The starting design was an antibody Fv, modelled against a largely helical patch of a SarA/Rot family transcriptional regulator from the Terrabacteria group.

The target sequence: MNLETFFEFKKITKTVDKEIQTEMEVSDEEVTVMHYLYHRNGEAVPIKQVVEETGLKYSVANRAINKMYVNQKISKERKLEDQRTVYIGMNSQQLEDAWLVMETIEEKINGIDLN

The starting antibody: VH: EVQLQESGPSLVKPSQTLSLTCSVTGDSVSRGFWSWIRKFPGNKLEYMGYIYGEDNTNYHPSLKSRISITRDTSKNQYYLQLNSVTTEDTATYYCARLNGEYWGQGTSVTVSS VL: DIVLTQSPATLSVTPGDSVSLSCRASQSVNNFLHWYQQKSHESPRLLIKYATELISGIPSRFSGSGSGTDFTLSINSVETEDFGMYFCQQINYEPLTFGGGTKLEIK

Modelled complex:
């Protein structure tokens, strides 16, 4: 990737982030968590794992996770064998809703002609 | 507009395999969440399972040992295979999007000797 | 499995009446509950998602309320096209389950 392509990528991501924030009321951090959980098929994972695997700072990830939980975009649970750890995941409808968000993002990105 | 249509046999013998096809137009089966639902005599609905992503599947636990949902993107179809059927599998079978926005018209299947 | 109990089983009304259909879950499903209509010889049609969100194209006389375990579908001024079966569906826990249905019929 050369410098010109890198700046073009940054411009595209800022444009997409603004459009998604306006149209769907989700932050780029929420989309990052959503994308991670979707690619795990909604399987419940410890919050610590989400932080480590997404590369978000803990405070940023935790804020996004809490907002997503309040808005019912993800589920929280404690497993019988590990009652002290909070796991986050997605039910079937949350998984499909997450897929729709990511499809919308992909369509916006593909609508930008990079030829 | 997305349209779904079921096809397959209307009569299957006990212990045989029920095979149904859902033909999709207006969208690609390679994307989205595609399900099978059945309605028993007496208006009881059962969510059988769905397929999505990279051929990921989710099945009703009571059916998990004998159900298979697959797809063929070149034909834009997805399929239900239900092994070892009994008369209790007699129902109207629907293909549908997971979120319930689009349903096929349903196909009646009788399991009888 | 989450059991959804719909009541009444049958509701006989005259066009113009307002009605409420009940769906009760055996444990909380939060707001992950959908309502469907199925007319004779037709496929189910999604009316309401997430307990309260009216689907685009569904008449505004339909509304949904409730959360947790108690849910209601309301029809303000029933029209002749509204007669048929109504099902609730929970999508919070696997397996996904449906209620037994309420038949809305002409008196």
């Amino acid at each position: 990737m050369n410098l010109e392509t890198f700046f073009e990528f940054k411009k595209i991501t800022k444009t997409v982030d603004k459009e998604i924030q306006t149209e769907m009321e989700v932050s780029d951090e929420e989309v990052t968590v959503m994308h991670y959980l979707y690619h795990r098929n909604g399987e419940a994972v410890p919050i610590k794992q989400v932080v480590e695997e997404t590369g978000l700072k803990y405070s940023v990830a935790n804020r996004a996770i809490n907002k997503m939980y309040v808005n019912q975009k993800i589920s929280k649970e404690r497993k019988l064998e590990d009652q002290r750890t909070v796991y986050i995941g997605m039910n079937s409808q949350q998984l499909e809703d997450a897929w729709l968000v990511m499809e919308t993002i992909e369509e916006k990105i593909n609508g930008i002609d990079l030829n | 507009e997305v349209q779904l249509q079921e096809s397959g046999p209307s009569l299957v013998k006990p212990s045989q395999t029920l095979s149904l096809t859902c033909s999709v137009t207006g969208d690609s089966v390679s994307r989205g969440f595609w399900s099978w639902i059945r309605k028993f005599p007496g208006n009881k609905l059962e969510y059988m399972g769905y397929i999505y992503g990279e051929d990921n599947t989710n099945y009703h636990p009571s059916l998990k040992s004998r159900i298979s949902i697959t797809r063929d993107t070149s034909k834009n179809q997805y399929y239900l295979q239900l092994n070892s059927v009994t008369t209790e599998d007699t129902a109207t079978y629907y293909c549908a999007r997971l979120n319930g926005e689009y349903w096929g018209q349903g196909t009646s299947v009788t399991v009888s000797s | 499995d989450i059991v959804l109990t719909q009541s009444p089983a049958t509701l006989s009304v005259t066009p113009g009446d307002s009605v409420s259909l009940s769906c009760r879950a055996s444990q909380s499903v939060n707001n992950f509950l959908h309502w469907y209509q199925q007319k004779s010889h037709e496929s189910p049609r999604l009316l309401i998602k997430y307990a309260t969100e009216l689907i685009s194209g569904i008449p505004s006389r339909f509304s949904g309320s409730g959360s947790g375990t108690d849910f209601t579908l309301s029809i303000n001024s029933v029209e002749t096209e509204d007669f048929g079966m109504y099902f609730c569906q929970q999508i919070n826990y696997e397996p996904l389950t449906f209620g037994g249905g309420t038949k809305l019929e002409i008196k």

Nothing here was measured: the structures were predicted, and every verdict on binding was drawn from them. Numbering ran sequentially along each chain, without an antibody scheme.

Heavy-chain F33 lay among target Y38, L95, E96 and W99, while heavy-chain R31 formed a salt bridge with target E103 and the second heavy-chain loop reached target N41. Both chains met at target S92, and the light chain made hydrogen bonds to target Q72, N91, Q93 and D97.

The first design examined heavy-chain Y52→F with light-chain Y50→W and N92→E. Predicted binding was greatly diminished. The original side chains had hydrogen-bonded to target N41, D97 and N91, respectively. Removing both tyrosine hydroxyls and turning an amide into an acid may have cost those bonds, but the variant could not be placed reliably. The start remained the parent sequence, the one on which further swaps were made.

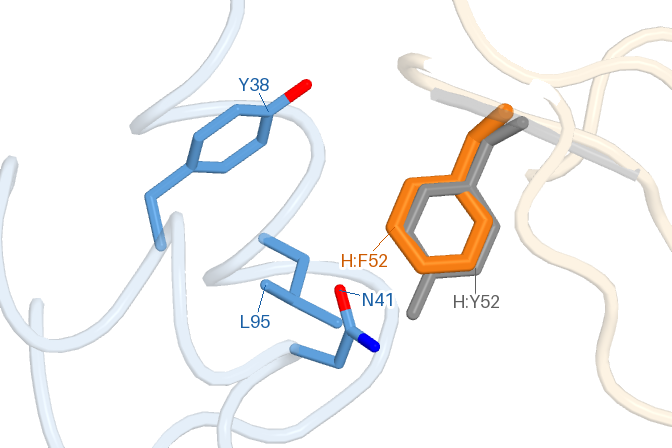
Heavy-chain Y52→F by target Y38, N41 and L95, with the old side chain gray, the new one orange and target residues blue. In every panel, a dashed line is a polar contact in that particular model; a bond that most other predictions lack is treated as absent in the text.

Introducing light-chain N31→D, I91→F and E94→S brought a steep decline in predicted binding. In the parent sequence these positions had touched target Q72, Q93 and S92, respectively. A phenyl ring may have crowded target Q93, though with no dependable model the blame could not be assigned. The swaps were dropped.

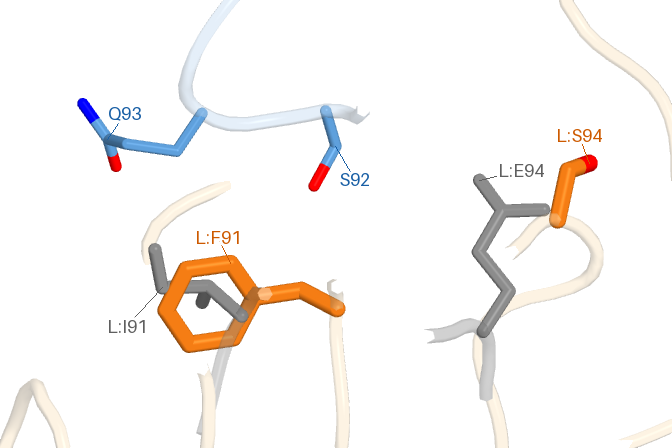
Light-chain I91→F and E94→S by target S92 and Q93.

When heavy-chain F33→Y and light-chain Y50→K went ahead, the parent sequence was predicted to be much the better binder, and it stayed. One swap added a hydroxyl to a ring in largely hydrophobic surroundings; the other removed a ring resting against target Q93. No credible complex emerged to show which mattered.

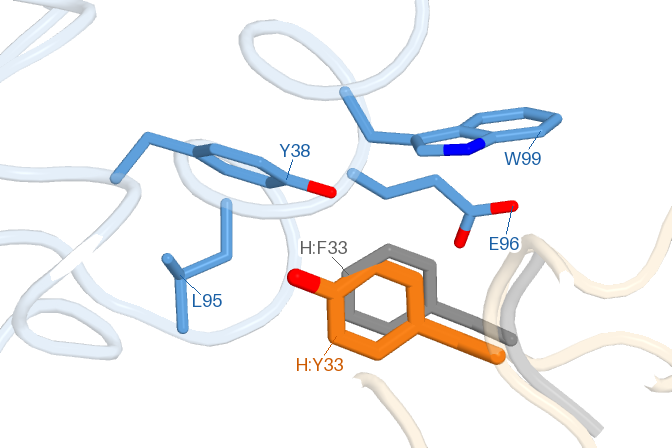
Heavy-chain F33→Y among target Y38, L95, E96 and W99.

The computed verdict on light-chain N31→S and Y50→H was roughly affinity-neutral. Serine preserved the hydrogen bond to target Q72, whereas histidine only grazed target Q93 and lost the bond to target D97. Light-chain F32 gained packing against target Q93, perhaps compensating. Neither swap was retained.

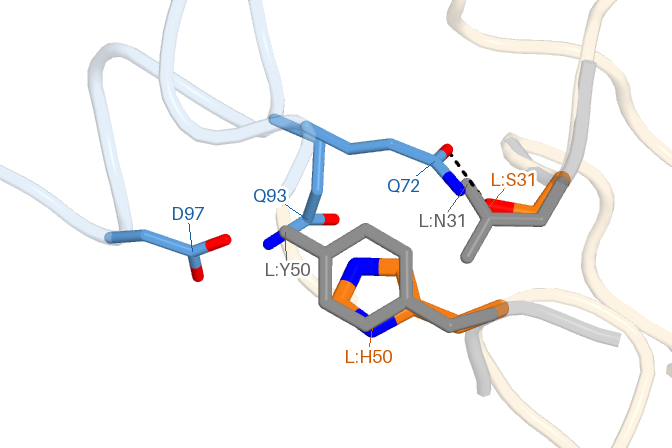
Light-chain Y50→H and N31→S with target Q72, Q93 and D97.

With heavy-chain L98→F and light-chain E94→D installed, the design proved a superior binder in the prediction. Leucine had covered target S92 and E96, and the broader phenylalanine reached Q93 too. The shorter aspartate still hydrogen-bonded to target S92. Elsewhere, heavy-chain Y52 and light-chain F32 gained packing, while heavy-chain N99 let go of target E96. Fuller coverage of the helix was a plausible cause, though neither swap was tested alone. Both entered the parent sequence.

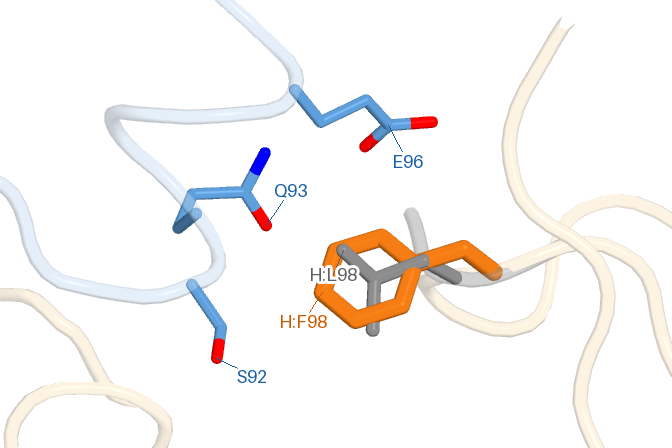
Heavy-chain L98→F against target S92, Q93 and E96.

Next, light-chain I91→T was examined alone. Modelled binding was enhanced, and the swap was kept. Isoleucine could only lean against target Q93; threonine did that and hydrogen-bonded to it as well. Light-chain Y50 also gained a bond to that glutamine, and light-chain N92 a backbone bond to target N91, although light-chain L96 left target S92. A small hydroxyl-bearing side chain apparently suited the glutamine's amide better than pure hydrocarbon did.

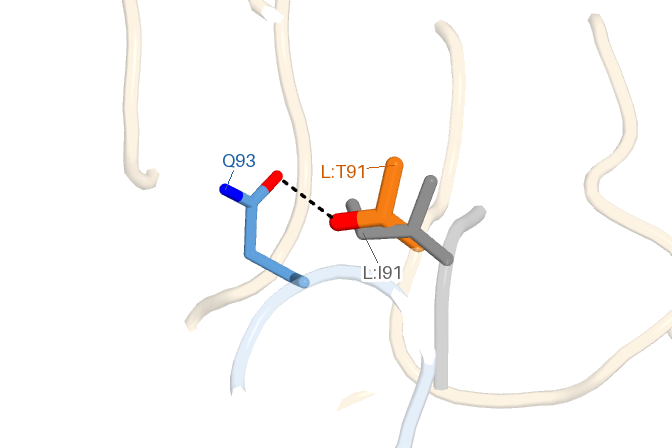
Light-chain I91→T beside target Q93.

Bringing in heavy-chain F33→V with light-chain F32→L and D94→E gave a sharp fall in expected binding, and the design was discarded. It had no trustworthy pose. Valine probably could not span target Y38, L95, E96 and W99 as the ring had, but the light-chain swaps also altered partners of target S92, Q93 and Q94.

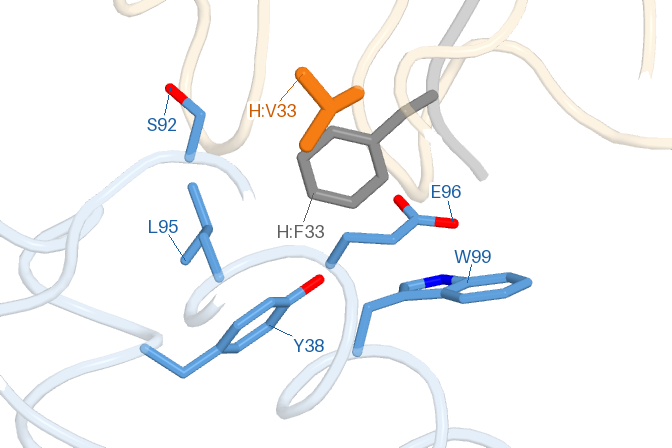
Heavy-chain F33→V with target Y38, S92, L95, E96 and W99.

Once heavy-chain F98→I and light-chain F32→H and N92→Y were made, the parent sequence remained by far the better predicted binder. Both phenylalanines had pressed against target Q93, and the asparagine had hydrogen-bonded to target N91. Reshaping these neighbours together may have spoiled the fit, but the model was too uncertain to tell.

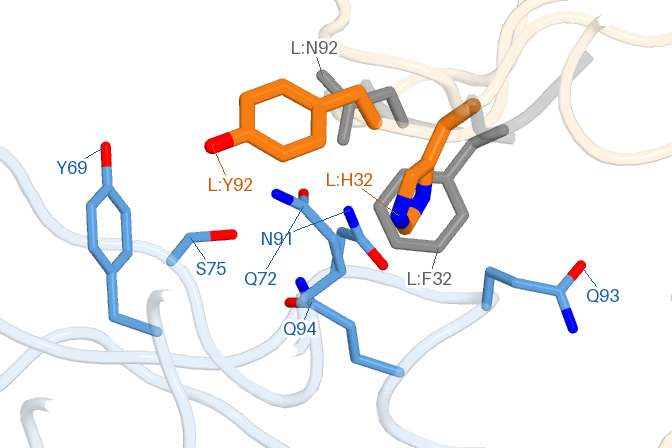
Light-chain F32→H and N92→Y near target Y69, Q72, S75, N91, Q93 and Q94.

For light-chain N30→T, the prediction read as essentially affinity-neutral. Asparagine had only brushed target Q72, whereas threonine hydrogen-bonded to it, as did light-chain N31 in this model. The added bonds brought no evident benefit, possibly because they merely replaced bonds to water. The parent sequence stood.

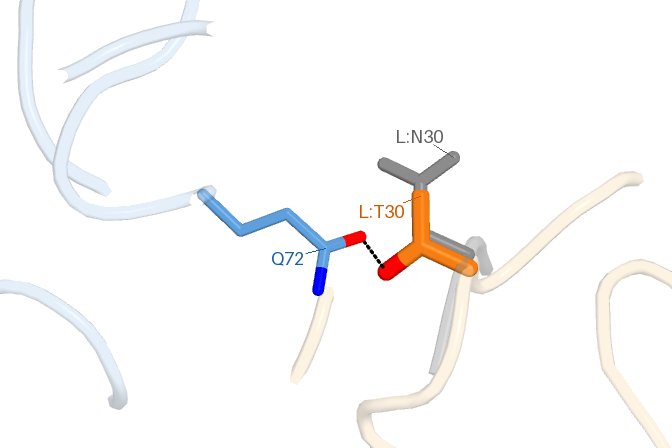
Light-chain N30→T beside target Q72.

With heavy-chain N99→R and light-chain N31→A and T91→Y in place, the design was modelled as an inferior binder and set aside. Arginine formed a salt bridge with target E96 and hydrogen bonds with S92 and Q93, far more than asparagine had offered. However, alanine made no lasting contact, and tyrosine traded threonine's bond to target Q93 for a backbone bond to S92. Heavy-chain Y50 lost target S92, heavy-chain F33 lost target Y38, and heavy-chain E101 came near the similarly charged target E96. The bulkier residues seemed to gain contacts at their neighbours' expense.

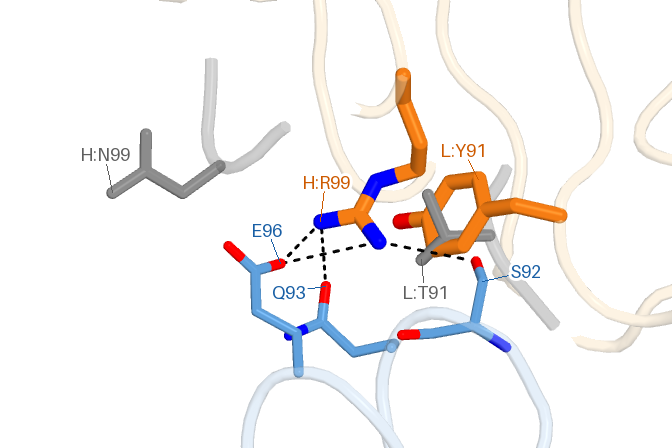
Light-chain T91→Y and heavy-chain N99→R with target S92, Q93 and E96.

Heavy-chain Y52→Q and F98→L were then examined together. Computed binding was diminished, so neither was kept. Glutamine lost tyrosine's hydrogen bond to target N41. Leucine touched the same residues as phenylalanine, yet light-chain H34 and Y50 both lost their bonds to target Q93. Either swap could have been responsible.

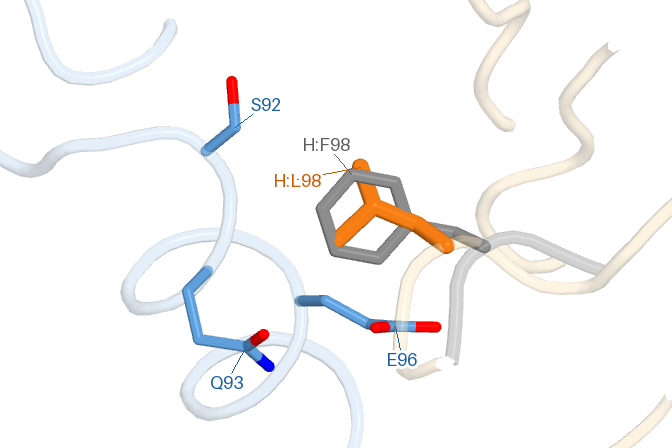
Heavy-chain F98→L against target S92, Q93 and E96.

Introducing heavy-chain R31→Y and F33→Y produced a large decline in modelled binding, leaving the parent sequence in place. No convincing complex was found. The first swap removed the charge that had paired with target E103, and the second again put a hydroxyl near target L95 and W99. Both designs with that hydroxyl had fared badly, which made it suspect without isolating it.

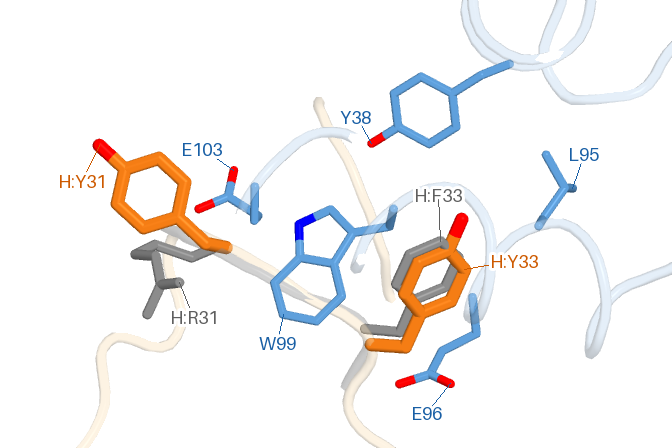
Heavy-chain F33→Y and R31→Y with target Y38, L95, E96, W99 and E103.

When heavy-chain N56→R and N99→D went in with light-chain T91→P, the parent sequence kept a wide lead in predicted binding. Proline removed the hydroxyl serving target Q93, aspartate put negative charge near target E96, and arginine added bulk by target N41. These were only possible causes, since the variant's placement was unreliable.

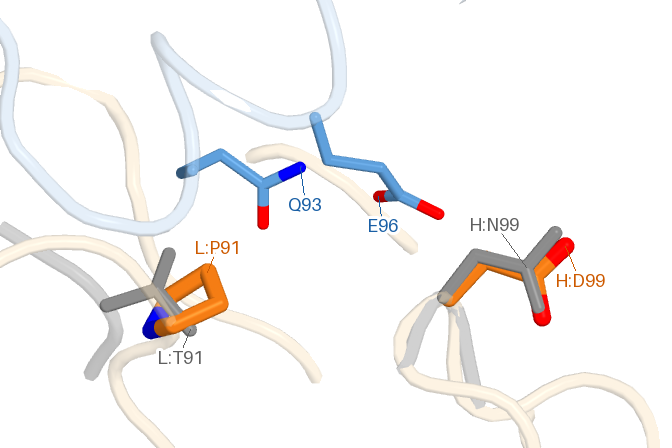
Heavy-chain N99→D and light-chain T91→P, laid onto the earlier design's pose, with target Q93 and E96.

The computed annotation for heavy-chain Y52→R and E54→D with light-chain F32→V was affinity-enhancing. Arginine kept the hydrogen bond to target N41, added one to the backbone of target Y38, and lay against both. Heavy-chain N56 and T57 also engaged target N41. Aspartate only skimmed target Y38, valine surrendered most of the ring's packing, and light-chain H34 and N92 each lost a hydrogen bond as light-chain N30 gained one. Arginine, long and rich in donors, was the likeliest contributor, though not isolated. All three swaps joined the parent sequence.

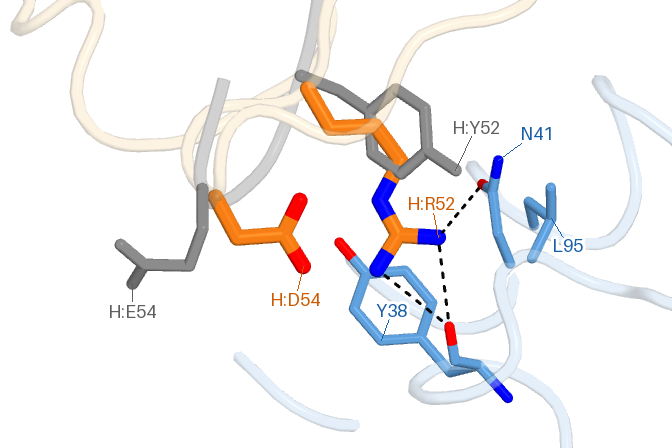
Heavy-chain Y52→R and E54→D with target Y38, N41 and L95.

With light-chain N30→T installed on this new background, the design came out as a roughly equivalent predicted binder. Asparagine by now both touched and hydrogen-bonded to target Q72, and threonine simply did the same. Light-chain D94 lost its packing against target N91, and the swap was not adopted.

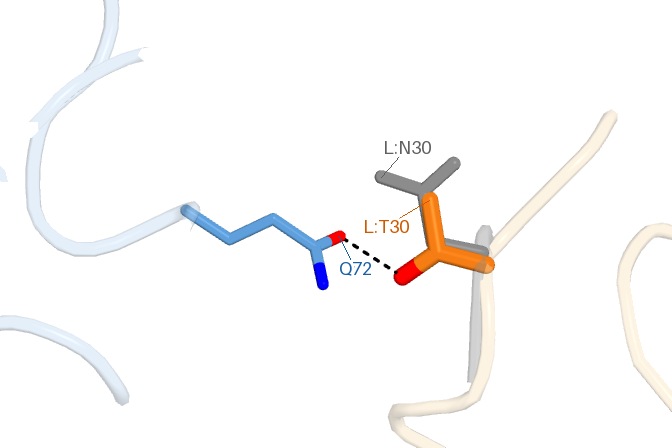
Light-chain N30→T next to target Q72.

Another design examined heavy-chain D54→Y and T57→E. Expected binding was diminished. Tyrosine gained packing and a hydrogen bond at target H39, but glutamate lost threonine's backbone bond to target N41. Heavy-chain F33 also slipped off target Y38, and light-chain D94 loosened its hold on target N91 and S92. The new contact apparently did not repay these losses, and both swaps were dropped.

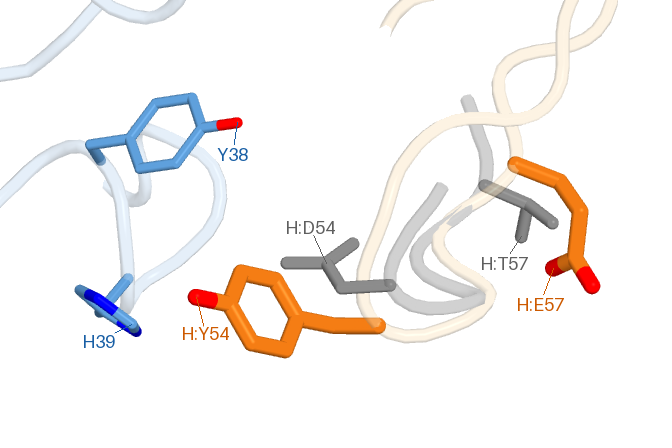
Heavy-chain D54→Y and T57→E with target Y38 and H39.

Introducing heavy-chain Y50→W gave no appreciable shift in predicted binding. Tryptophan, also an aromatic hydrogen-bond donor, preserved tyrosine's packing and bond at target S92 and extended to target N41 and L95. Light-chain L96 regained target S92 too. The wider contact did not translate into an advantage, and tyrosine stayed.

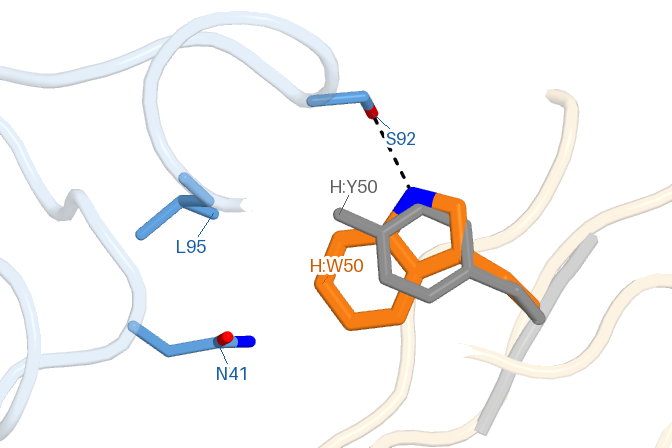
Heavy-chain Y50→W with target N41, S92 and L95.

The best design overall therefore carried heavy-chain Y52→R, E54→D and L98→F with light-chain F32→V, I91→T and E94→D, and was predicted to bind far better than the start.

Its sequence: VH: EVQLQESGPSLVKPSQTLSLTCSVTGDSVSRGFWSWIRKFPGNKLEYMGYIRGDDNTNYHPSLKSRISITRDTSKNQYYLQLNSVTTEDTATYYCARFNGEYWGQGTSVTVSS VL: DIVLTQSPATLSVTPGDSVSLSCRASQSVNNVLHWYQQKSHESPRLLIKYATELISGIPSRFSGSGSGTDFTLSINSVETEDFGMYFCQQTNYDPLTFGGGTKLEIK

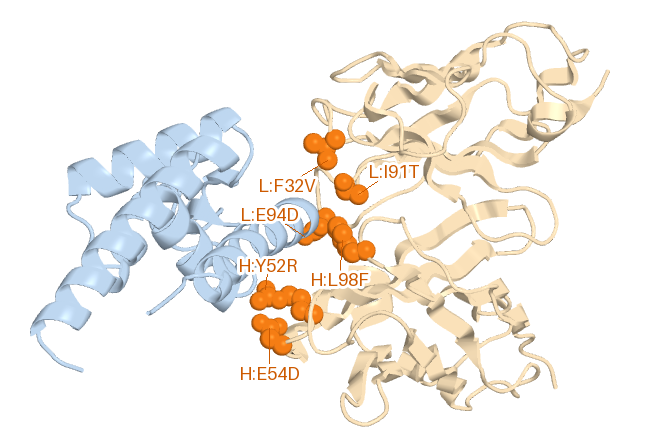
The whole final complex, with the target pale blue, the binder pale orange and side chains differing from the start as orange spheres.

Taken together, the predictions favored aromatic packing bordered by well-placed polar groups. Heavy-chain F33 covered target Y38, L95, E96 and W99, with positively charged heavy-chain R31 meeting target E103. Heavy-chain F98 lay over target S92, Q93 and E96. Target Q93 preferred a small hydrogen-bonding partner, light-chain T91, the only gain traced to a single swap. Target S92 was served by light-chain D94 and an aromatic donor at heavy-chain position 50, and target Y38 and N41 by a long donor, heavy-chain R52.

The predictions were indifferent to extra bonding at target Q72 and could do without the ring at light-chain position 32. They disfavored designs that replaced heavy-chain F33, shrank heavy-chain F98, put an aromatic residue or proline at light-chain position 91, or weakened the hold on target N41, although each of those warnings came from combined swaps. Above all, they favored adding contacts only where the central ones survived.